The target is a GYD family protein: MSTYVVLANYTDQGIRSVKSSPQRASQTAEMAKGFGCEMKEIYWTLGQYDIVAIVEAPDDQSLAAFGLALGSGGNIRTQALRAFTRDEAGPIFGRLP

The starting binder is a nanobody, numbered sequentially along its chain: EVQLLESGGGLVQPGGSLRLSCAASGFSLSYSAMSWVRQAPGKGPEWVSGIYGNGTYIYYADSVQGRFTISRDNSKNTLYLQMNSLRAEDTAVYYCARAFPLLDGDGNLRYLIDSRGQGTLVTVSS

Backbone model:
């Protein structure tokens, strides 16, 4: 399982129903399981992005399929960052002199 | 083209066992949410079992919990249902189905069945 930081913004359609966001988030967490993904945390954020979530996925293709299926409803637009945990980052830094 | 072909049905005595197979083509089974659904004569369809998340999440209907086992062999692109301790009420046509998770307009999760096979008949007779 790999870790991703998912950054999302509401579309015009999505913001019109923003009050349903907690229920949609719960359903999105269950939806993620259908793609082999697990939503670990979700935050509604101030600033450039409306939502930041921590998602685990077995590979890039699974994360991408989940994101496309989620976005196809027209309520949010997402982008993903492949992230490394503290434990994963240690070996990466160890390659440096 | 997506195709699903169930096999392994037949006549079996109560308490017996049967293994159903579902050969998939036109898509990779390992990336799909898959389920078994059955339909007894004169009744509506009943979800039996599902395997999701590249095999990480496995679920069973209460009526079959502890007696049936869903599995898959990704190298053969084949889904299985091992049915043990069969009862007369398990008599049905069994379908293999591919499901696609999505949120509807109200934000509720739905599993849309986008493909299923022709089914294989299981008869449990006393």
């Amino acid at each position: 399982m790999s870790t991703y930081v998912v950054l999302a913004n509401y579309t015009d359609q999505g913001i019109r129903s923003v009050k349903s966001s907690p229920q949609r988030a719960s359903q999105t967490a269950e939806m993620a399981k259908g793609f082999g993904c697990e939503m670990k945390e979700i935050y509604w954020t101030l600033g450039q992005y409306d939502i930041v979530a921590i998602v685990e996925a077995p590979d890039d293709q699974s994360l991408a399929a989940f994101g496309l299926a989620l976005g196809s409803g027209g309520n949010i637009r997402t982008q993903a960052l492949r992230a490394f945990t503290r434990d994963e980052a240690g070996p990466i830094f160890g390659r440096l002199p | 083209e997506v195709q699903l072909l169930e096999s392994g049905g037949g006549l079996v005595q109560p308490g017996g066992s049967l293994r159903l197979s579902c050969a998939a083509s036109g898509f990779s089974l390992s990336y799909s949410a898959m389920s078994w659904v059955r339909q007894a004569p004169g009744k509506g369809p009943e979800w039996v079992s599902g395997i999701y998340g590249n095999g990480t999440y496995i679920y069973y209907a209460d009526s079959v919990q502890g007696r049936f086992t869903i599995s898959r062999d990704n190298s053969k692109n084949t889904l299985y249902l091992q049915m043990n301790s069969l009862r007369a009420e398990d008599t049905a046509v069994y379908y293999c189905a591919r499901a696609f998770p999505l949120l509807d307009g109200d934000g509720n999760l739905r599993y849309l069945i986008d493909s299923r096979g022709q089914g294989t008949l299981v008869t449990v007779s006393s």

All structures here are predicted, and every binding outcome is computed from them rather than measured.

Problem: What happens when the binder's CDR3 loop takes two substitutions, leucine 102 to isoleucine and leucine 109 to lysine?

Solution: The pair is expected to reduce affinity sharply, so the starting design remains the parent sequence, on which each trial builds. Leu109 lies against target Glu30 and Met31 and forms a backbone hydrogen bond with Gln27, while binder Leu102 only grazes that methionine. The variant cannot be placed reliably, but a charged lysine plausibly suits the nonpolar methionine poorly.

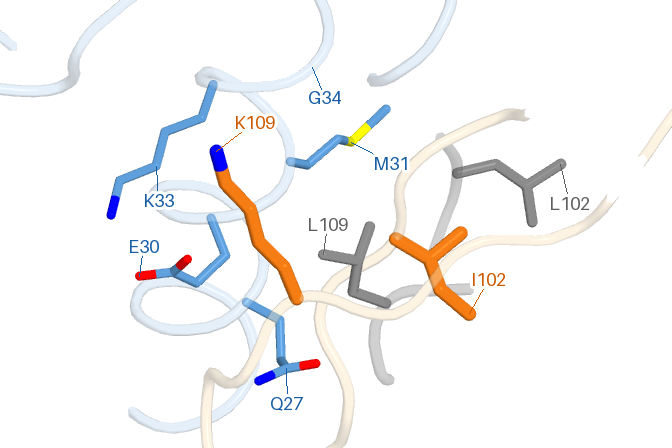
Leucine 109 to lysine and leucine 102 to isoleucine are overlaid on the parent pose near target Glu30 and Met31, with old side chains gray, new ones orange and target residues blue. Dashes in these pictures mark polar contacts in a single prediction; some don't hold up in repeat predictions, and the text doesn't count them.

Problem: How does the binder fare with tyrosine 31 to phenylalanine in CDR1, plus leucine 102 to isoleucine?

Solution: A large reduction in affinity is expected. Tyr31 only brushes target Asp59, and the variant's position is uncertain. Phenylalanine lacks a hydroxyl to offer that acid, though the isoleucine could equally be responsible.

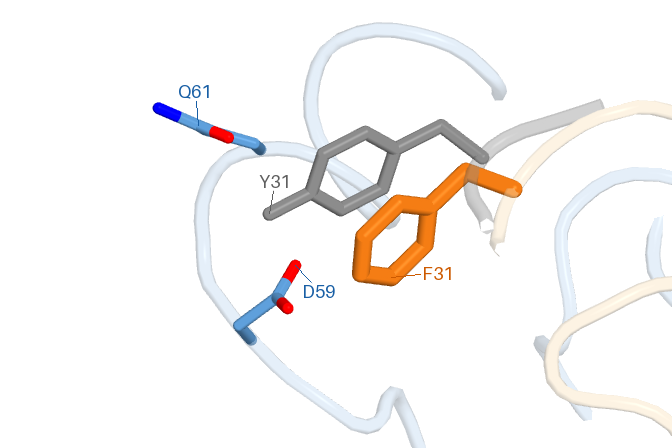
Tyrosine 31 to phenylalanine appears beside target Asp59 and Gln61.

Problem: What about asparagine 54 to glutamine in CDR2, with phenylalanine 100 to isoleucine and leucine 109 to tryptophan in CDR3?

Solution: These are expected to reduce affinity greatly. In the parent sequence, Phe100 rests on target Phe35 and Ala69, while Asn54 skims target Pro58 and Ser62. No dependable pose emerges, but tryptophan may be too bulky for Leu109's place against the target helix.

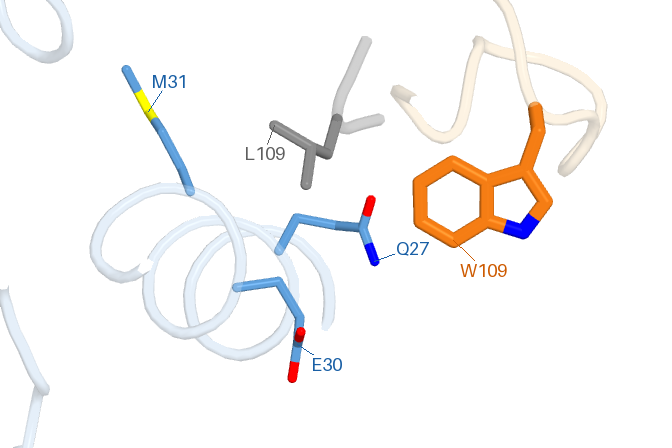
Leucine 109 to tryptophan is overlaid on the parent pose by target Gln27, Glu30 and Met31.

Problem: What follows from alanine 33 to serine in CDR1 and leucine 109 to arginine?

Solution: Expected affinity is much reduced, and the binding geometry is unresolved. Binder Ala33 has only a glancing contact with target Gly34, so the likelier cost is again exchanging leucine for a charged side chain beside target Met31.

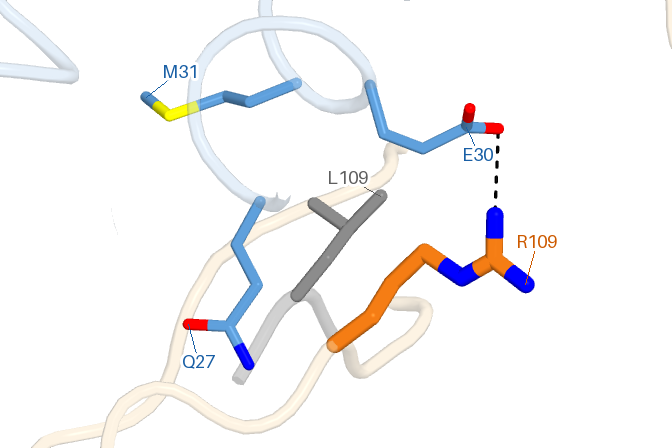
Leucine 109 to arginine is shown with target Gln27, Glu30 and Met31.

Problem: How do asparagine 54 to glycine and, in CDR3, leucine 103 to phenylalanine and glycine 105 to tyrosine affect the binder?

Solution: Together they are expected to reduce affinity steeply. Leu103 nestles against target Gln27 and Met31, and the Gly105 backbone hydrogen-bonds to target Arg24. Two added rings could crowd this stretch, though there is no trustworthy pose to confirm it.

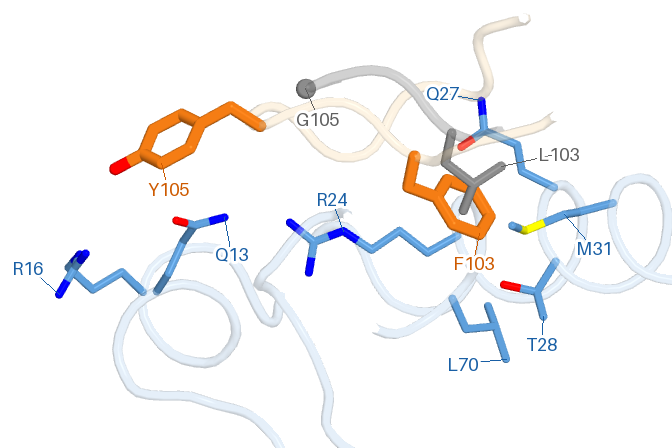
Leucine 103 to phenylalanine and glycine 105 to tyrosine appear near target Arg24, Gln27, Met31 and Leu70.

Problem: What if CDR3 takes leucine 102 to valine, leucine 103 to phenylalanine and leucine 109 to phenylalanine?

Solution: This trial is expected to reduce affinity. All three leucines sit around target Met31, and their replacements cannot be located with confidence. Each position stays hydrophobic, which suggests that shape matters as well as nonpolar character.

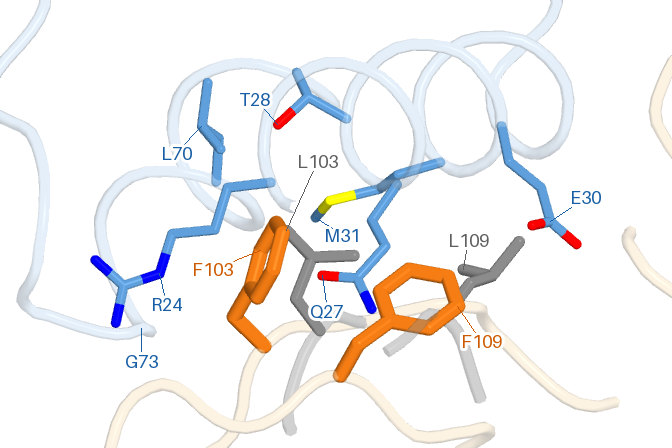
Leucine 103 to phenylalanine and leucine 109 to phenylalanine are drawn with target Gln27, Glu30, Met31 and Leu70.

Problem: What comes of tyrosine 31 to serine, glycine 53 to leucine in CDR2, and glycine 105 to serine?

Solution: The set is expected to reduce affinity markedly. Binder Gly53 comes close enough to target Lys33 for their backbones to hydrogen-bond. Leucine might obstruct that approach, but the variant has no settled pose, and its other substitutions also alter residues that meet the target.

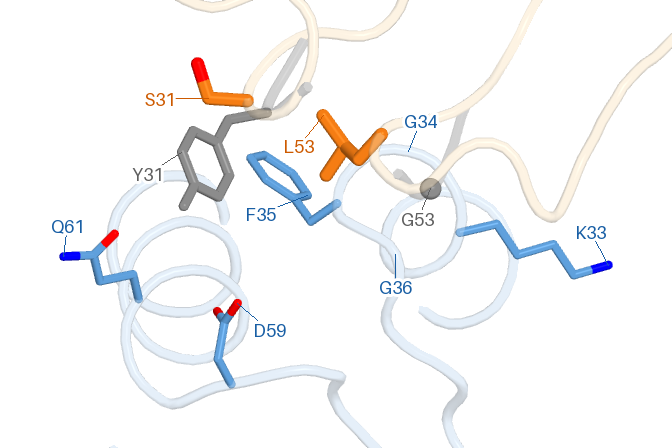
Glycine 53 to leucine and tyrosine 31 to serine are overlaid on the parent pose near target Lys33, Gly34 and Asp59.

Problem: What is the effect of tyrosine 31 to arginine, tyrosine 57 to asparagine and aspartate 106 to threonine, one in each CDR?

Solution: Strongly reduced affinity is expected. Binder Tyr57 leans on target Lys33, whereas Asp106 just reaches target Gln23 and Arg24. The new contacts are uncertain, but a small asparagine probably cannot cover the lysine's hydrocarbon stem as a ring does.

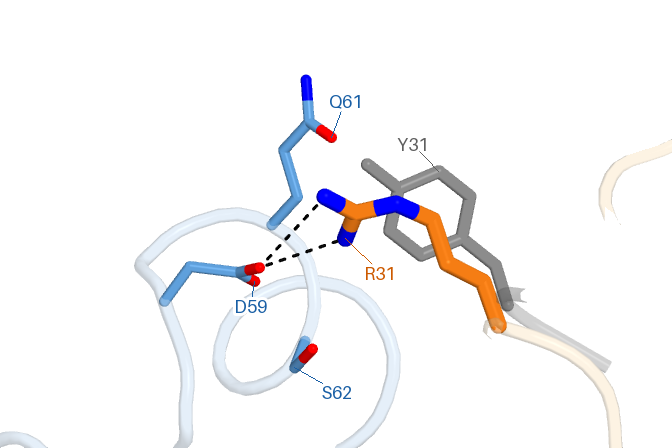
Tyrosine 31 to arginine is shown beside target Asp59, Gln61 and Ser62.

Problem: How does leucine 103 to phenylalanine combine with leucine 109 to threonine?

Solution: The combination is expected to reduce affinity severely, and it gives no reliable placement. Both leucines cover target Met31, and threonine may be too short and polar to do its share, while phenylalanine may fit awkwardly.

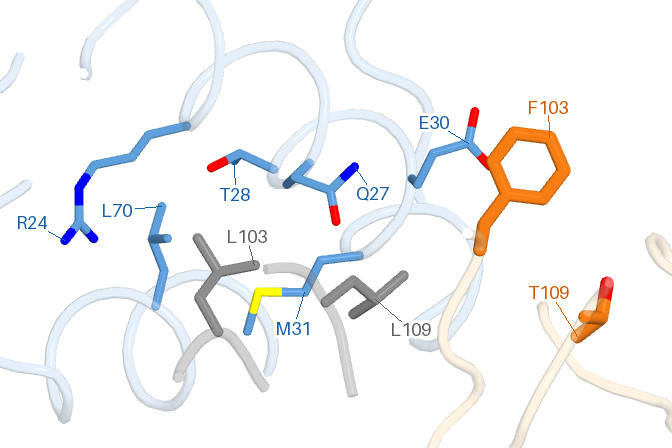
Leucine 103 to phenylalanine and leucine 109 to threonine are overlaid on the parent pose by target Gln27, Glu30 and Met31.

Problem: What do glycine 105 to threonine and glycine 107 to tyrosine do in CDR3?

Solution: They are expected to reduce affinity, so the parent sequence is still the starting design. The backbones of Gly105 and Gly107 hydrogen-bond to target Arg24 and Gln23, respectively. These side chains may favor a different loop shape, although the variant's pose is unclear.

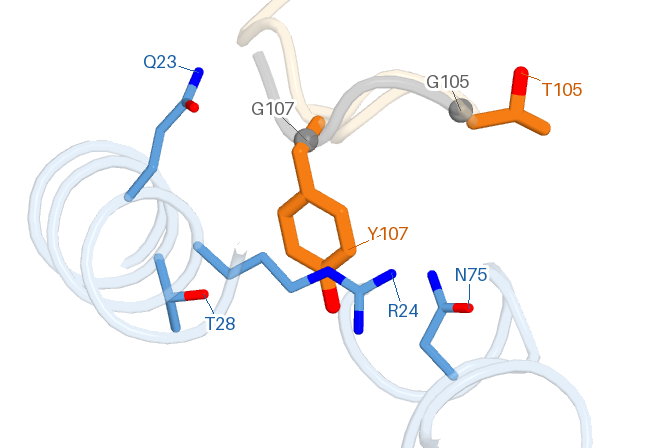
Glycine 107 to tyrosine and glycine 105 to threonine appear with target Gln23, Arg24 and Asn75.

Problem: What results from serine 28 to threonine in CDR1, glycine 53 to proline and aspartate 106 to serine?

Solution: This set is expected to enhance affinity and enters the parent sequence. Pro53 gives up the backbone bond to target Lys33 and settles against Gly34, Phe35 and Gly36, where the target helix ends. Neighboring binder Tyr52 gains a hydrogen bond to target Glu30 and packing against Lys33 and Gly34. These gains seem to outweigh the lost backbone bonds of binder Gly105 and Gly107. Thr28 makes no lasting contact and Ser106 only grazes target Arg24, but no substitution is tested alone.

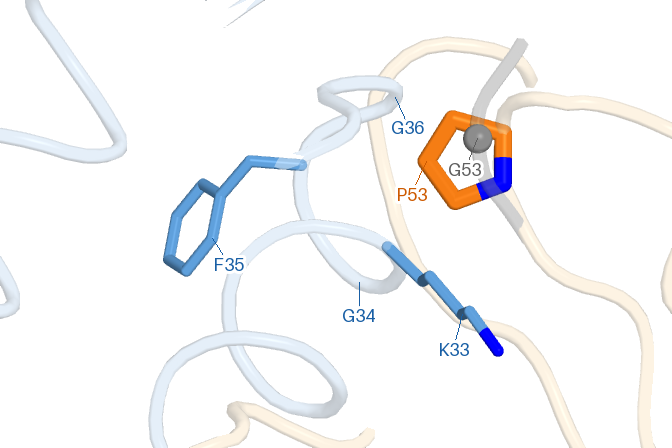
Glycine 53 to proline is shown against target Lys33, Gly34, Phe35 and Gly36.

Problem: How does this parent sequence respond to leucine 102 to phenylalanine, leucine 103 to valine and leucine 109 to tyrosine?

Solution: Its expected affinity is greatly reduced. Leu102 now rests on target Ala69, while Leu103 and Leu109 both meet target Gln27 and Met31. With no firm pose for the variant, one can only infer that valine reaches less far or that the rings disturb this cluster.

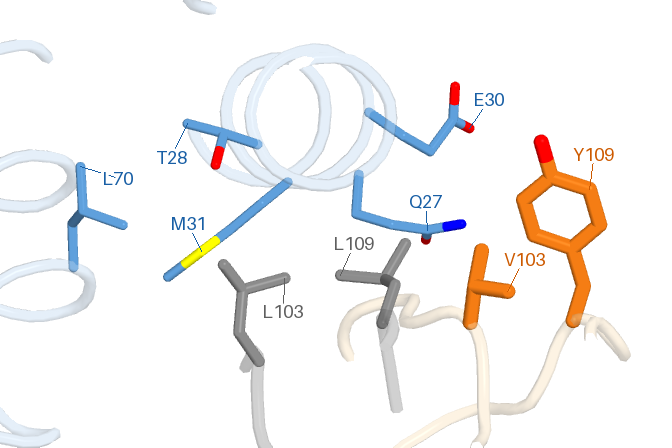
Leucine 103 to valine and leucine 109 to tyrosine are overlaid on the parent pose near target Gln27, Glu30 and Met31.

Problem: What about tyrosine 52 to arginine in CDR2, together with leucine 102 to phenylalanine?

Solution: The two are expected to reduce affinity sharply. Arginine could in principle pair with target Glu30, but it removes the ring lying over target Lys33 and Gly34 and brings positive charge near that lysine. This explanation is tentative, because the variant cannot be positioned securely.

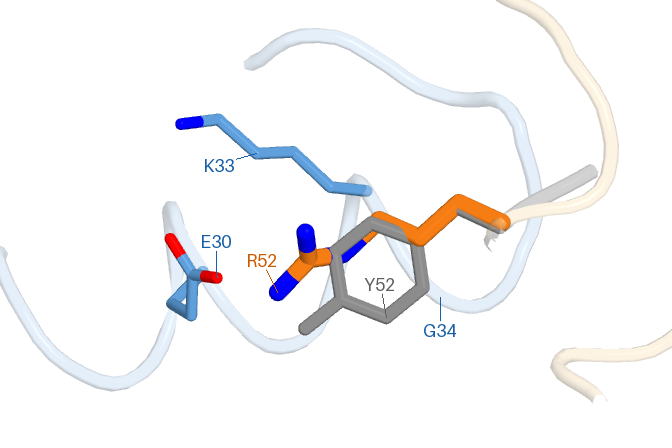
Tyrosine 52 to arginine is overlaid on the parent pose beside target Glu30, Lys33 and Gly34.

Problem: What happens with alanine 99 to valine and glycine 105 to proline, both in CDR3?

Solution: Enhanced affinity is expected, and both substitutions carry forward. Where Gly105 only skims target Arg24, Pro105 hydrogen-bonds through its backbone to target Gln13 and Asn75. Binder Leu102 also gains packing against target Phe35. Proline may hold the loop so that its carbonyl faces these amides, while Val99, which has no persistent target contact, could act indirectly.

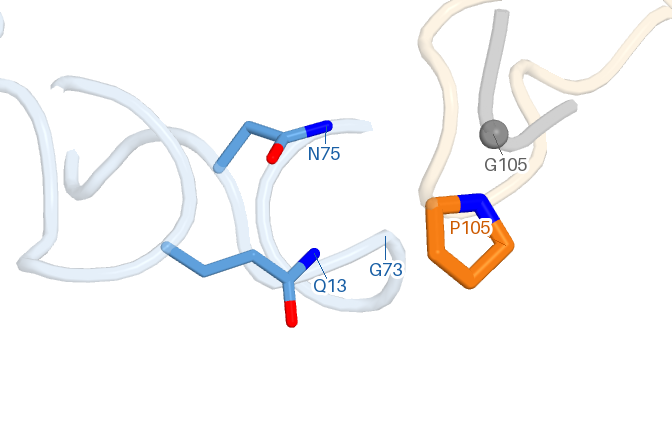
Glycine 105 to proline appears with target Gln13, Gly73 and Asn75.

Problem: How does the binder fare with alanine 33 to leucine and phenylalanine 100 to leucine?

Solution: The pair is expected to enhance affinity and joins the parent sequence. Local contacts do not explain why: Leu33 still only brushes target Gly34, and Leu100 still meets target Phe35. Elsewhere, Tyr31 gains a hydrogen bond to target Asp59, Pro101 gains packing against target Phe35, and Leu102 moves from that ring to target Ala69. Binder Tyr52 loses its bond to target Glu30, so the benefit may come from a broader resettling.

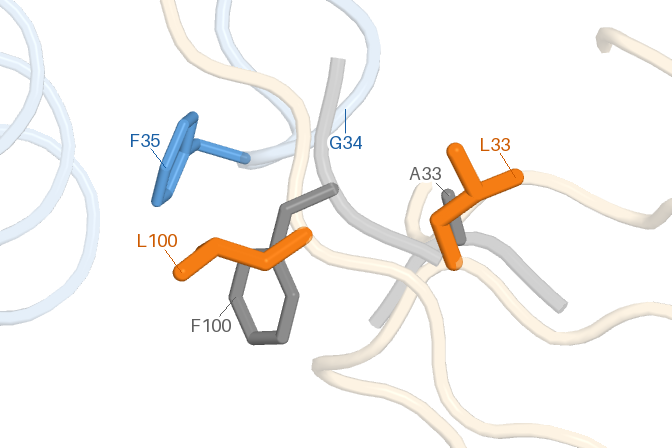
Phenylalanine 100 to leucine and alanine 33 to leucine are drawn near target Gly34 and Phe35.

Problem: What follows from tyrosine 52 to leucine and leucine 100 to valine?

Solution: This trial is expected to reduce affinity steeply. Leu52 keeps contact with target Lys33 but loses Gly34, and Val100 scarcely reaches target Phe35. The binder shifts: Tyr31 loses its hydrogen bond to target Asp59, and Tyr57 loses both its packing against target Lys33 and a hydrogen bond to Glu38. The larger side chains may help position these other contacts.

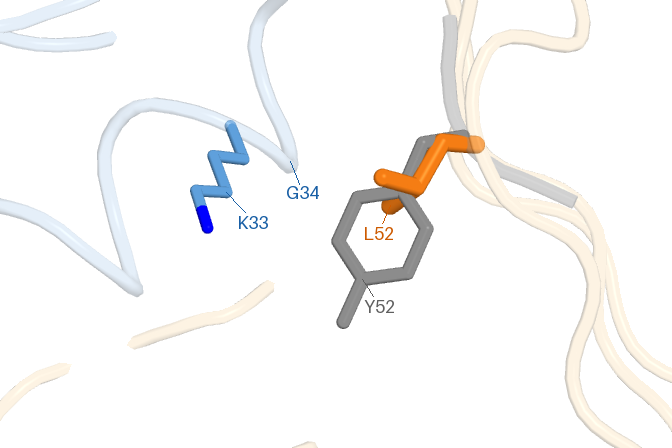
Tyrosine 52 to leucine is shown by target Lys33 and Gly34.

Problem: What if the binder takes proline 53 to phenylalanine and proline 105 to serine?

Solution: A large reduction in affinity is expected. Ser105 preserves the backbone bond to target Asn75. Phe53 keeps target Phe35 and Gly36 but trades Gly34 for Pro58. Binder Tyr52 also loses target Gly34, and Tyr57 loses its packing and hydrogen bond with target Glu38. The losses cluster in CDR2, suggesting that the large ring unseats that loop.

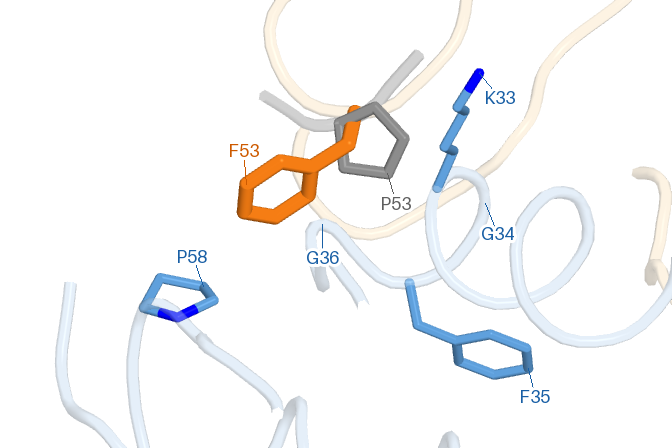
Proline 53 to phenylalanine appears among target Gly34, Phe35, Gly36 and Pro58.

Problem: What is the effect of asparagine 54 to serine and leucine 109 to asparagine?

Solution: They are expected to reduce affinity greatly, and no credible pose results. Binder Asn54 has no stable target contact, which points toward position 109. Asparagine resembles leucine in outline, but its polar amide is probably a poor partner for target Met31.

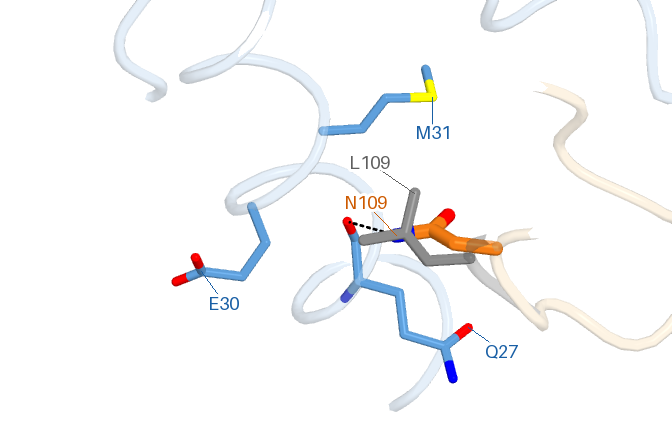
Leucine 109 to asparagine is drawn with target Gln27, Glu30 and Met31.

Problem: What comes of serine 32 to tyrosine in CDR1, glycine 55 to proline in CDR2 and leucine 102 to phenylalanine?

Solution: The three are expected to enhance affinity and are kept. The contacts offer no clear reason. Binder positions 32 and 55 have no consistent target contact before or after, Phe102 exchanges packing against target Ala69 for a faint touch on Met31, and Leu100 loses its packing against target Phe35. An effect on loop shape is possible. Phe102 also appears in two unfavorable trials, a reminder that a group's outcome need not apply to each member.

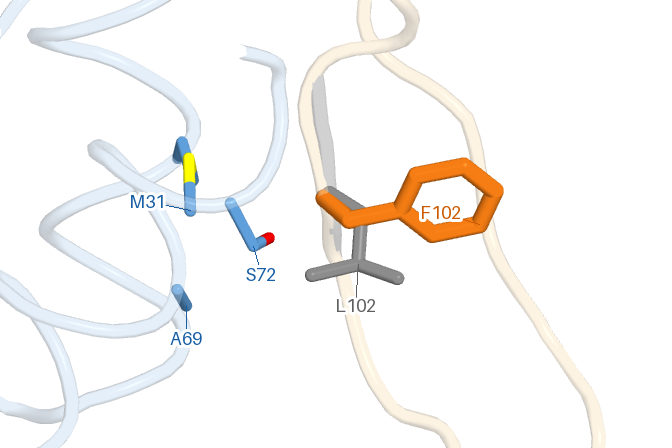
Leucine 102 to phenylalanine is shown near target Met31, Ala69 and Ser72.

The best design overall is expected to have greatly enhanced affinity over the start: EVQLLESGGGLVQPGGSLRLSCAASGFTLSYYLMSWVRQAPGKGPEWVSGIYPNPTYIYYADSVQGRFTISRDNSKNTLYLQMNSLRAEDTAVYYCARVLPFLDPSGNLRYLIDSRGQGTLVTVSS

It carries forward Thr28, Tyr32, Leu33, Pro53, Pro55, Val99, Leu100, Phe102, Pro105 and Ser106.

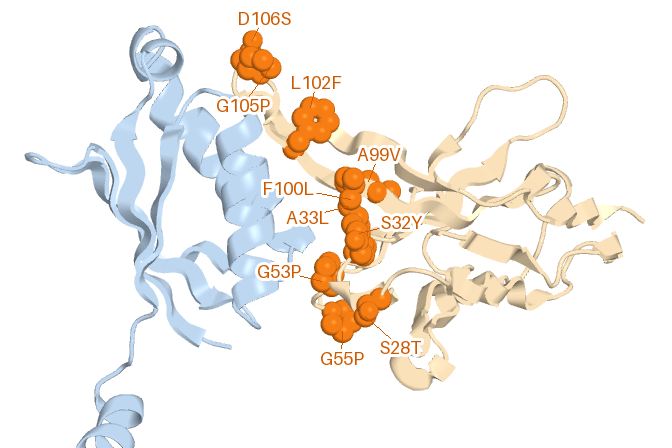
The whole final complex shows the target in pale blue and the binder in pale orange, with side chains that differ from the start as orange spheres.

The predictions favor a binder that covers the target helix around Met31 with compact nonpolar side chains. Leu103 meets target Gln27, Thr28, Met31 and Leu70, Leu109 meets target Gln27, Glu30 and Met31, and Pro101 meets target Met31, Gly34 and Phe35. At the helix end, they favor binder Pro53 beside an aromatic Tyr52. Hydrogen bonds surround this core, from Tyr31 to target Asp59, Tyr57 to target Glu38, Asn108 to target Gln23 and the Pro105 backbone to target Asn75.

The predictions disfavor charged, polar or aromatic replacements for binder Leu109, phenylalanine or valine at position 103, bulky side chains at position 53, and removal of the interface tyrosines. Because every trial combines substitutions, these preferences are inferences, and the best supported is to keep leucine at position 109.